Mutational analysis of a nanobody designed against an actinomycete histidine kinase

The target was a histidine kinase from Actinomycetes, and the sequence used may represent only one domain of the protein. The site lay mainly on a set of β-strands and their adjoining loops, where small side chains and accessible backbone sat among arginines and aspartates. All structures and binding effects described here were predicted by computation, and none was measured in the laboratory.

The target sequence was: MSWTFGRVVRERRAQAARSARRLADQAVSDERLRIARELHDVVAHSMSLIAVKAGVAVHVASARPDEALDALRVIETTSRSSLAEMRHLLGVLRTDTDLGPAPGLADLTALADRAAMAGVHVDLETDAPSLPEGVALSVYRIVQEAVTNVVKHAAPARCRVRVRADELRVRIDVTDDGPGVRVLPGGDGHGLVGMRERVMMYGGDFTAGPRSTGGFAVSADFPYEP

The binder was a nanobody (VHH), numbered sequentially along its chain, with the starting sequence: QVQLVESGGGLVQAGGSLRLSCAASGRTFSIHLMGWFRQAPGKEREFVAVVNWGSGRTDYAHSVKGRFTISRDNAKNTVYLQMNSLKPEDTAVYYCAVLEAGSSYYEFDYWGQGTQVTVSS

Predicted starting complex, target first:
Amino acid sequence: MSWTFGRVVRERRAQAARSARRLADQAVSDERLRIARELHDVVAHSMSLIAVKAGVAVHVASARPDEALDALRVIETTSRSSLAEMRHLLGVLRTDTDLGPAPGLADLTALADRAAMAGVHVDLETDAPSLPEGVALSVYRIVQEAVTNVVKHAAPARCRVRVRADELRVRIDVTDDGPGVRVLPGGDGHGLVGMRERVMMYGGDFTAGPRSTGGFAVSADFPYEP
Amino acid sequence: QVQLVESGGGLVQAGGSLRLSCAASGRTFSIHLMGWFRQAPGKEREFVAVVNWGSGRTDYAHSVKGRFTISRDNAKNTVYLQMNSLKPEDTAVYYCAVLEAGSSYYEFDYWGQGTQVTVSS
């Protein structure tokens, strides 16, 4: 069957492209603020717990040395976990001015490699020009969340990731061969909501759910300005 | 397998109205795009209207814009085409089509068998 619908859709959309540039710039700024808030939350939580356990250790040190040691073990574990989390977050906070660029399309290969370690084989296809940094970050985050859902709900599985873009629009399709019915009403759908909101901020279209041939699919399509 | 069932076609006088519906049924699946095409005798199938399932955005062929309205009921996997101010040139077999999530954006996966719309002058 021959299909002409896609040509009609492509012809119309220069207006949306200017709005997409503003949203892409905002997306980079928002990501930096989100990570800064996560850093603050890790530090604040860690310091609060360390202060409480240090107080316990000092209080019982002479009378109950086993309880003091247990408190110190909590401090050690908390400190180590917090430093690891901070190190991870600082790697993502790198900027094009100081620490390097935000994640982009080139980083999808590393994402696929990590998914393979978790039992999900990712067939990655990208066919896109150079994208603005904020658009590339948004694409990365959508793919990351979609693949994380495959790891969480379908592993072991095979997953196909396709990212295609022209000068006006980006398309993202992620499909897997796992269970098709995966997100229930009131279930763990927070990642899907976040992906949808990100796409809708660009004025795009988002669909996620089971496929007729089995498995789960995420489809996103949105305009952008080069 | 997915099946598309159109209904609501028929004979109507010029200036009249019809409402088509199309329900998608079968295995559980996720619609990305759903819409309508038509084919008059001796002519190629042409685009009429489409709705983006997630956002609700619609698009229309120029020949029907302002006269036809597409709408959806996500709970029923059903799309509707309200056709007003019908003209004899709207006479055609109307086909429902679905593009599934994860499929090619420009190639519809499933098609209905069609419903005849005839507009007499």

Each variant was made from the best design so far, called the template, and compared with it.

The first variant combined S30Y and L33M in CDR1 and ranked far worse than the starting design. Binder Ser30 had rested against target Gly209 and hydrogen bonded to the backbone of Pro210, whereas binder Leu33 had no consistent partner. The variant could not be placed reliably on the target. A tyrosine ring was probably too large for so close an approach to the target backbone, although the two mutations were not separated.

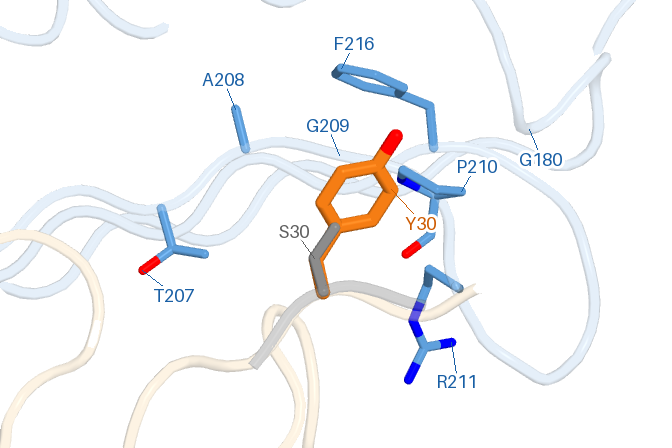
S30Y is overlaid on the template pose near target Gly209, Pro210 and Arg211, with the old side chain in gray, the new one in orange and target residues in blue. Dashes in these pictures mark polar contacts in a single prediction; the description keeps to bonds found in a majority of the models.

The single CDR1 mutation L33W ranked better and was carried forward. Where leucine had made no steady contact, tryptophan lay against target Phe5 and Asp205, suggesting that the broad indole ring spanned a gap the smaller side chain could not. Binder His32 also gained contact with target Phe206, while binder Arg27 lost its hydrogen bond to the backbone of target Ser212.

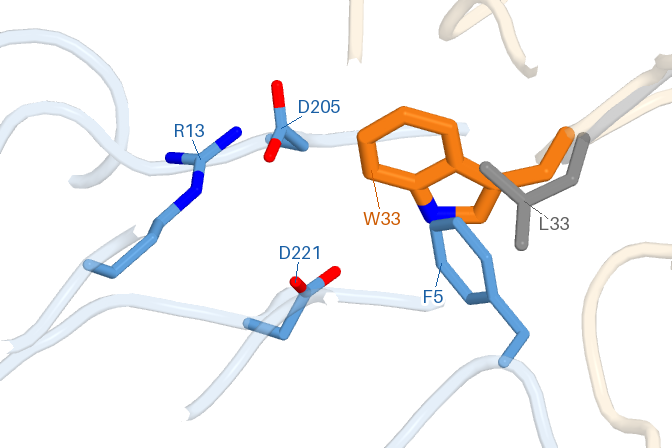
L33W is shown with target Phe5, Arg13, Asp205 and Asp221.

With W33N in CDR1 and E100H in CDR3, computed binding went down sharply, and the template was kept. These mutations removed the indole just introduced and a glutamate that had touched target Arg211 and hydrogen bonded to both the side chain and backbone of Ser212. No dependable binding arrangement emerged. Asparagine could hardly cover the same surface as tryptophan, and histidine is a poor mimic of a carboxylate, so either change could have been responsible.

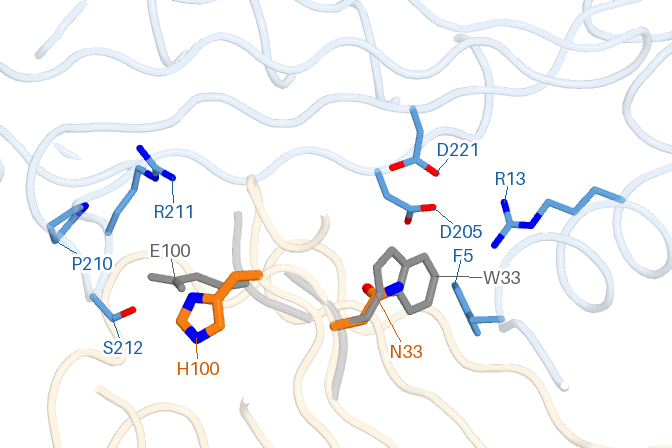
W33N and E100H are overlaid on the template pose near target Phe5, Asp205, Arg211 and Ser212.

A101T, in CDR3, ranked far higher and gave the next template. Alanine had touched only target Thr207. Threonine kept that contact, added a hydrogen bond to the same residue and fitted against target Ala217, Val218 and Ser219, while a backbone hydrogen bond formed with target Arg211. Its hydroxyl and methyl groups appeared well suited to this patch of small strand residues, offering a polar partner and closer packing for little added bulk.

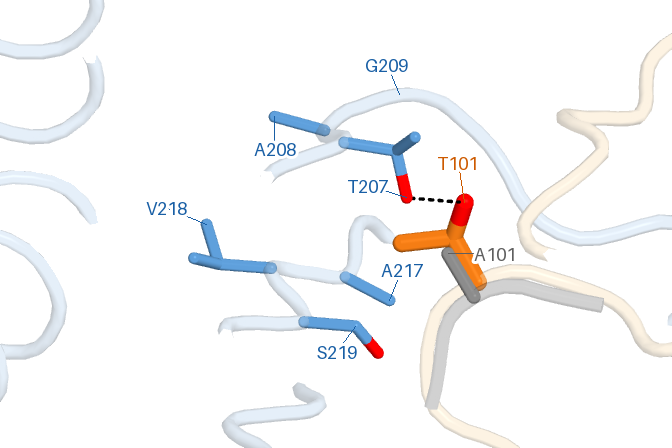
A101T is shown with target Thr207, Ala217, Val218 and Ser219.

The CDR3 mutation Y106F ranked lower and was not retained. The tyrosine had hydrogen bonded to target Asp221, whereas phenylalanine only grazed target Arg171. Binder Ser30 gained some packing against target Pro210. One interpretation was that a large ring was unfavorable in these charged surroundings once it lacked a hydroxyl with which to engage them.

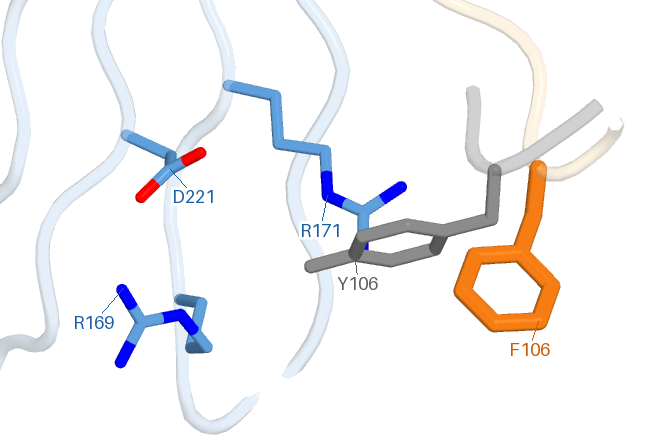
Y106F is shown with target Arg169, Arg171 and Asp221.

Pairing T28M with H32L in CDR1 made the nanobody far less likely to bind, by the model, and both were discarded. Binder Thr28 had lain against target Pro210 and shared a backbone hydrogen bond with Ser212. Binder His32 had hydrogen bonded to target Thr207 and packed against it and Ser219. The variant had no well-defined position on the target. Leucine's inability to replace the histidine's hydrogen bond was a plausible cause, but an effect of the methionine could not be excluded.

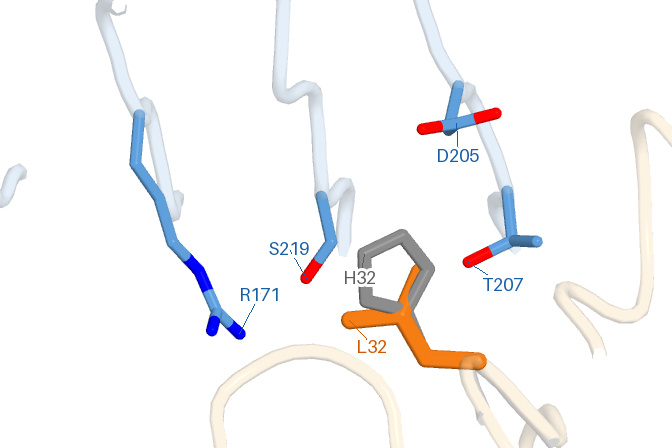
H32L is overlaid on the template pose near target Arg171, Asp205, Thr207 and Ser219.

The variant carrying I31V in CDR1 and Y110H in CDR3 ranked far lower, leaving the template in place. Binder residue 31 only brushed target Thr207, whether it was isoleucine or valine. At binder position 110, the tyrosine's hydrogen bond to target Ser212 gave way to a glancing contact, and the nanobody shifted on the target. These modest local differences did not readily explain so large a fall.

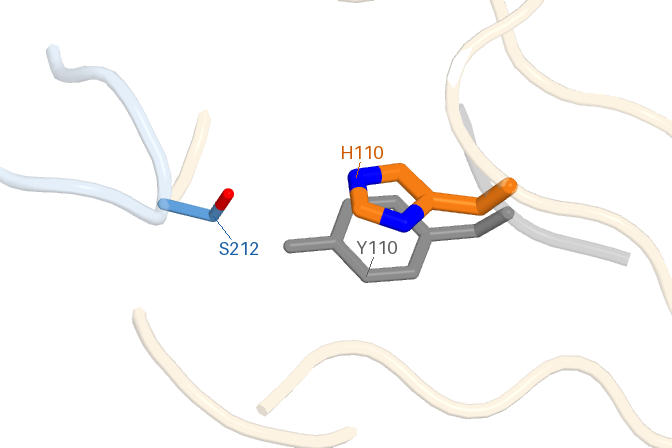
Y110H is shown with target Ser212.

Y106G and Y110W, both in CDR3, together ranked better and entered the template. Glycine gave up the hydrogen bond to target Asp221 and made no lasting contact, while tryptophan exchanged the hydrogen bond to target Ser212 for a marginal touch. Elsewhere, binder Phe29 gained packing against target Arg211, but target Pro210 lost its contact with binder Thr28 and a hydrogen bond from the side chain of binder Ser30. The contacts did not account for the gain, and neither mutation could be credited alone. The result did indicate that neither tyrosine's hydrogen bond was indispensable in the model.

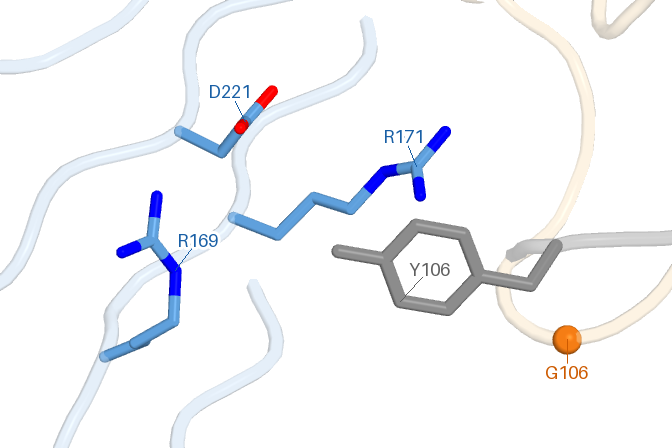
Y106G is shown with target Arg169, Arg171 and Asp221.

When G54D in CDR2 was combined with Y105K in CDR3, computed binding dropped steeply, and the variant was set aside. Binder Gly54 had lain just within reach of target Arg196, Phe206 and Thr207, and binder Tyr105 had leaned on target Arg171. The new complex was too uncertain for contacts to be assigned. Lysine may have been repelled by the arginine, or aspartate may have been hard to accommodate in place of glycine.

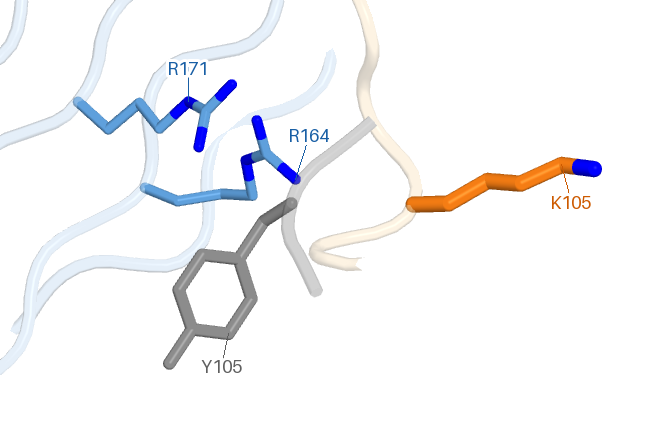
Y105K is overlaid on the template pose near target Arg164 and Arg171.

The CDR2 mutations W53E and R57K ranked far worse as a pair and were not kept. Binder residue 53 skimmed target Thr207 before and after. Binder Arg57, however, had packed against target Asp205, formed a salt bridge with it and hydrogen bonded to the backbones of Gly203 and Gly204. Lysine kept only the bond to Gly203 and brought its positive charge close to target Arg12. Binder Thr101 also lost its backbone hydrogen bond to target Arg211, while binder Asp59 gained contact with target Val8. Arginine's branched guanidinium group probably supported a network that an amine could not, though W53E may have contributed to the loss.

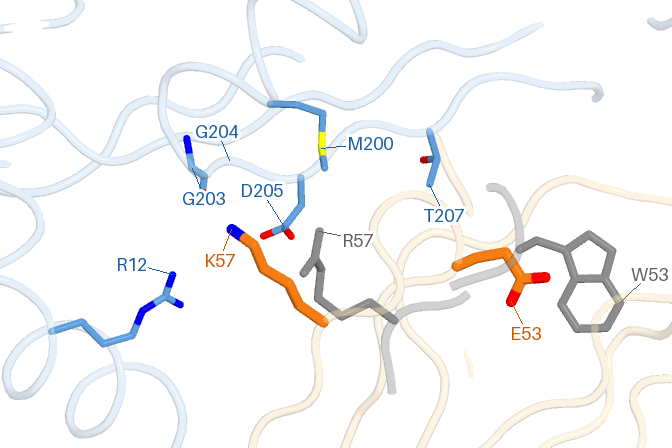
R57K and W53E are shown with target Arg12, Gly203, Gly204, Asp205 and Thr207.

On its own, the CDR1 mutation S30T was expected to hurt binding severely, so serine stayed. The serine had sat against target Gly209, with its main chain hydrogen bonded to that of Pro210. With threonine, the model found no convincing placement for the nanobody. This suggested that even an added methyl group was too much here, consistent with the earlier variant containing S30Y.

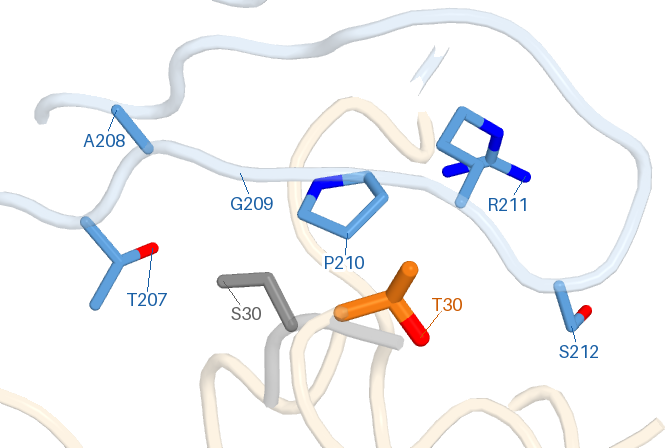
S30T is overlaid on the template pose near target Ala208, Gly209 and Pro210.

A variant joining W33N in CDR1 to E100Y in CDR3 ranked far below the template and was dropped. Binder Trp33 had been resting on target Asp205, and binder Glu100 had held target Ser212 through packing and hydrogen bonds. No trustworthy complex was obtained after their replacement. Because both substitutions of Glu100 were accompanied by W33N, the cost of losing the glutamate itself remained unresolved.

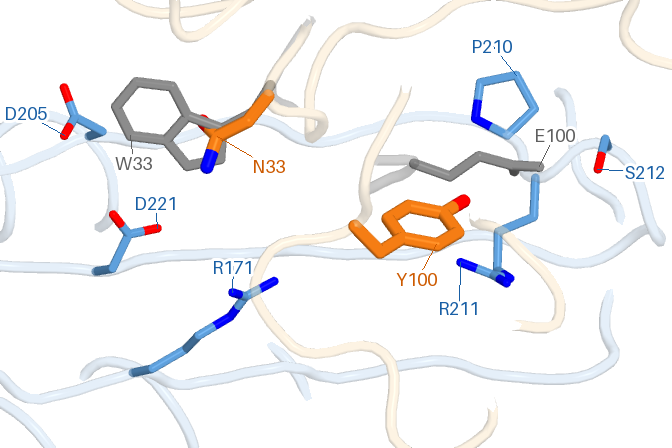
E100Y and W33N are overlaid on the template pose near target Asp205, Arg211 and Ser212.

S104N, in CDR3, left computed binding essentially unchanged and was not adopted. Asparagine preserved the serine's hydrogen bond to target Arg162 and added packing against that residue. Either small polar side chain seemed an adequate partner for the arginine, and the extra contact brought no evident benefit.

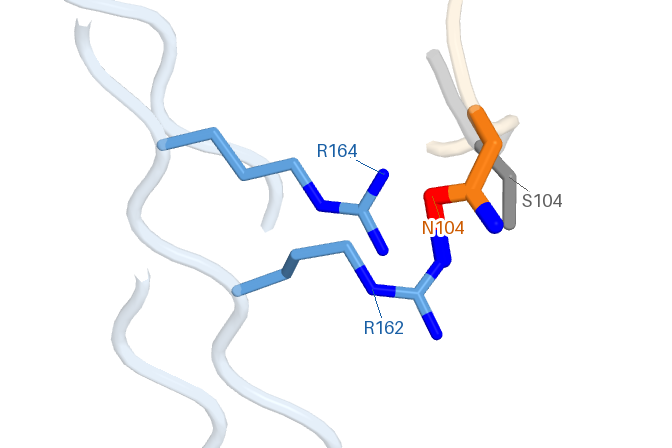
S104N is shown with target Arg162 and Arg164.

The CDR1 mutation R27Q ranked worse, and the template stood. Arginine and glutamine both made only faint contact with target Ser212. Nearby, binder Thr28 regained its contact with target Pro210, while binder Phe29 lost its packing against target Arg211. The effect may therefore have been indirect, arising from the loss of positive charge or a change in how the loop sat.

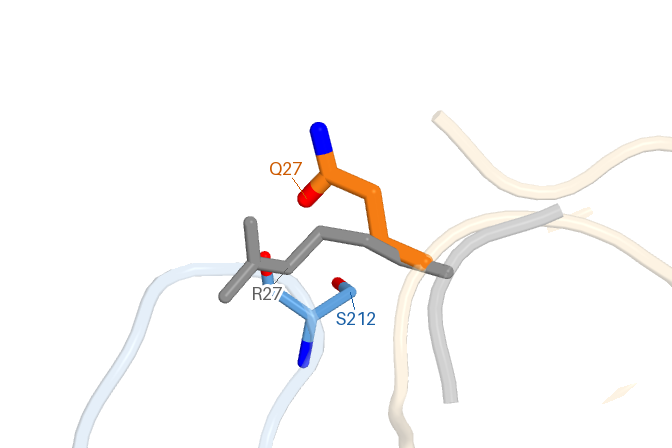
R27Q is shown with target Ser212, with the template overlaid on the variant's pose.

At the same position, R27E made binding far less likely by the model and was not carried forward. Although the arginine had scarcely reached target Ser212, the glutamate variant could not be positioned with confidence. The decline from positive to neutral to negative side chain suggested a charge preference, but the direct contacts did not reveal its source.

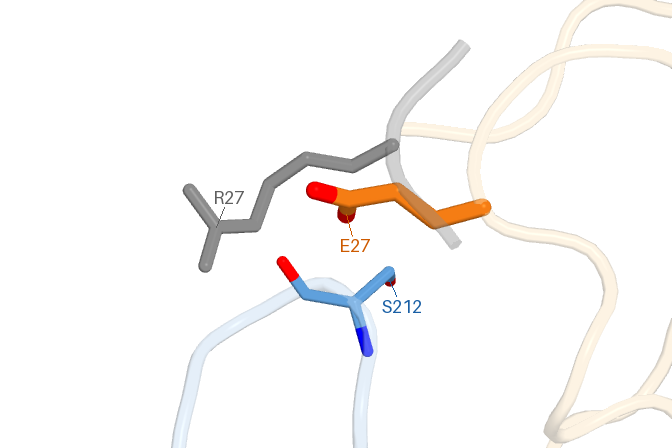
R27E is shown with target Ser212.

D59P, in CDR2, ranked about level with the template and did not replace it. The aspartate had formed a salt bridge with target Arg12 in the starting design but had no steady partner by this stage. Proline settled against target Val8. Meanwhile, binder Phe29 lost contact with target Arg211, and binder Arg57 lost its packing against target Asp205 and its hydrogen bond to the Gly204 backbone. The gain and the losses may have roughly cancelled.

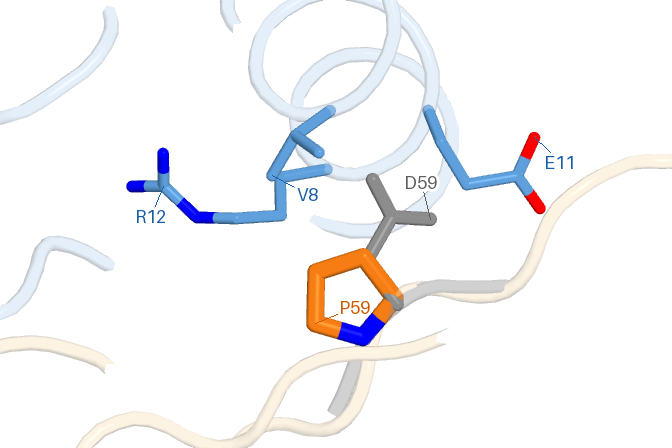
D59P is shown with target Val8, Glu11 and Arg12, with the template overlaid on the variant's pose.

The best design overall carried L33W, A101T, Y106G and Y110W. It ranked far better than the starting nanobody, and its interface was predicted with confidence. Its sequence was: QVQLVESGGGLVQAGGSLRLSCAASGRTFSIHWMGWFRQAPGKEREFVAVVNWGSGRTDYAHSVKGRFTISRDNAKNTVYLQMNSLKPEDTAVYYCAVLETGSSYGEFDWWGQGTQVTVSS

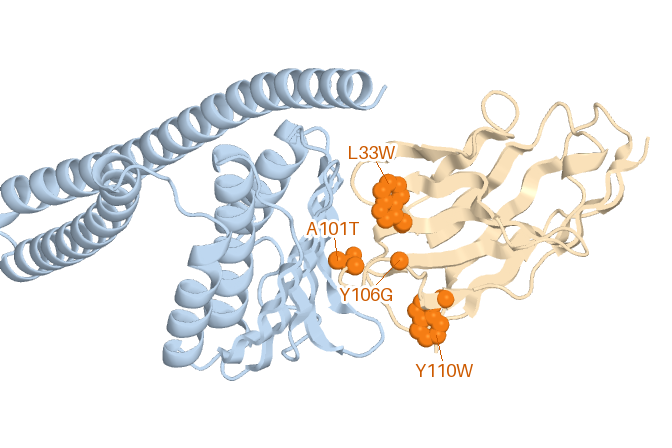
The final complex is shown with the target in pale blue, the binder in pale orange and the changes L33W, A101T, Y106G and Y110W as orange spheres.

Taken together, the predictions favored a binder that closely followed the target from Gly203 to Ser212 and reached across to Ala217, Val218 and Ser219. Around target Asp205, they favored a large aromatic side chain at binder position 33 and an arginine at 57, accompanied by Asn52 and Ser55. Over target Thr207 and Ser219, they favored side chains that could both pack and hydrogen bond, namely binder Thr101 and His32, supported by the backbone of Gly102. Along target Gly209 to Ser212, the binder supplied a small serine at 30, an aromatic ring at 29 and a hydrogen-bonding glutamate at 100. Target Arg162 accepted serine or asparagine at binder position 104, and target Arg171 was met by binder Tyr105.

Single mutations gave the firmest support to binder Trp33, Thr101, Ser30 and Arg27, whereas the case for His32, Arg57, Glu100 and Tyr105 rested on their contacts and on paired mutations. The predictions disfavored added bulk at binder position 30, loss of the positive charge at 27 and especially its reversal, and phenylalanine in place of tyrosine at 106. Less certainly, they also disfavored placing lysine beside the target's arginines.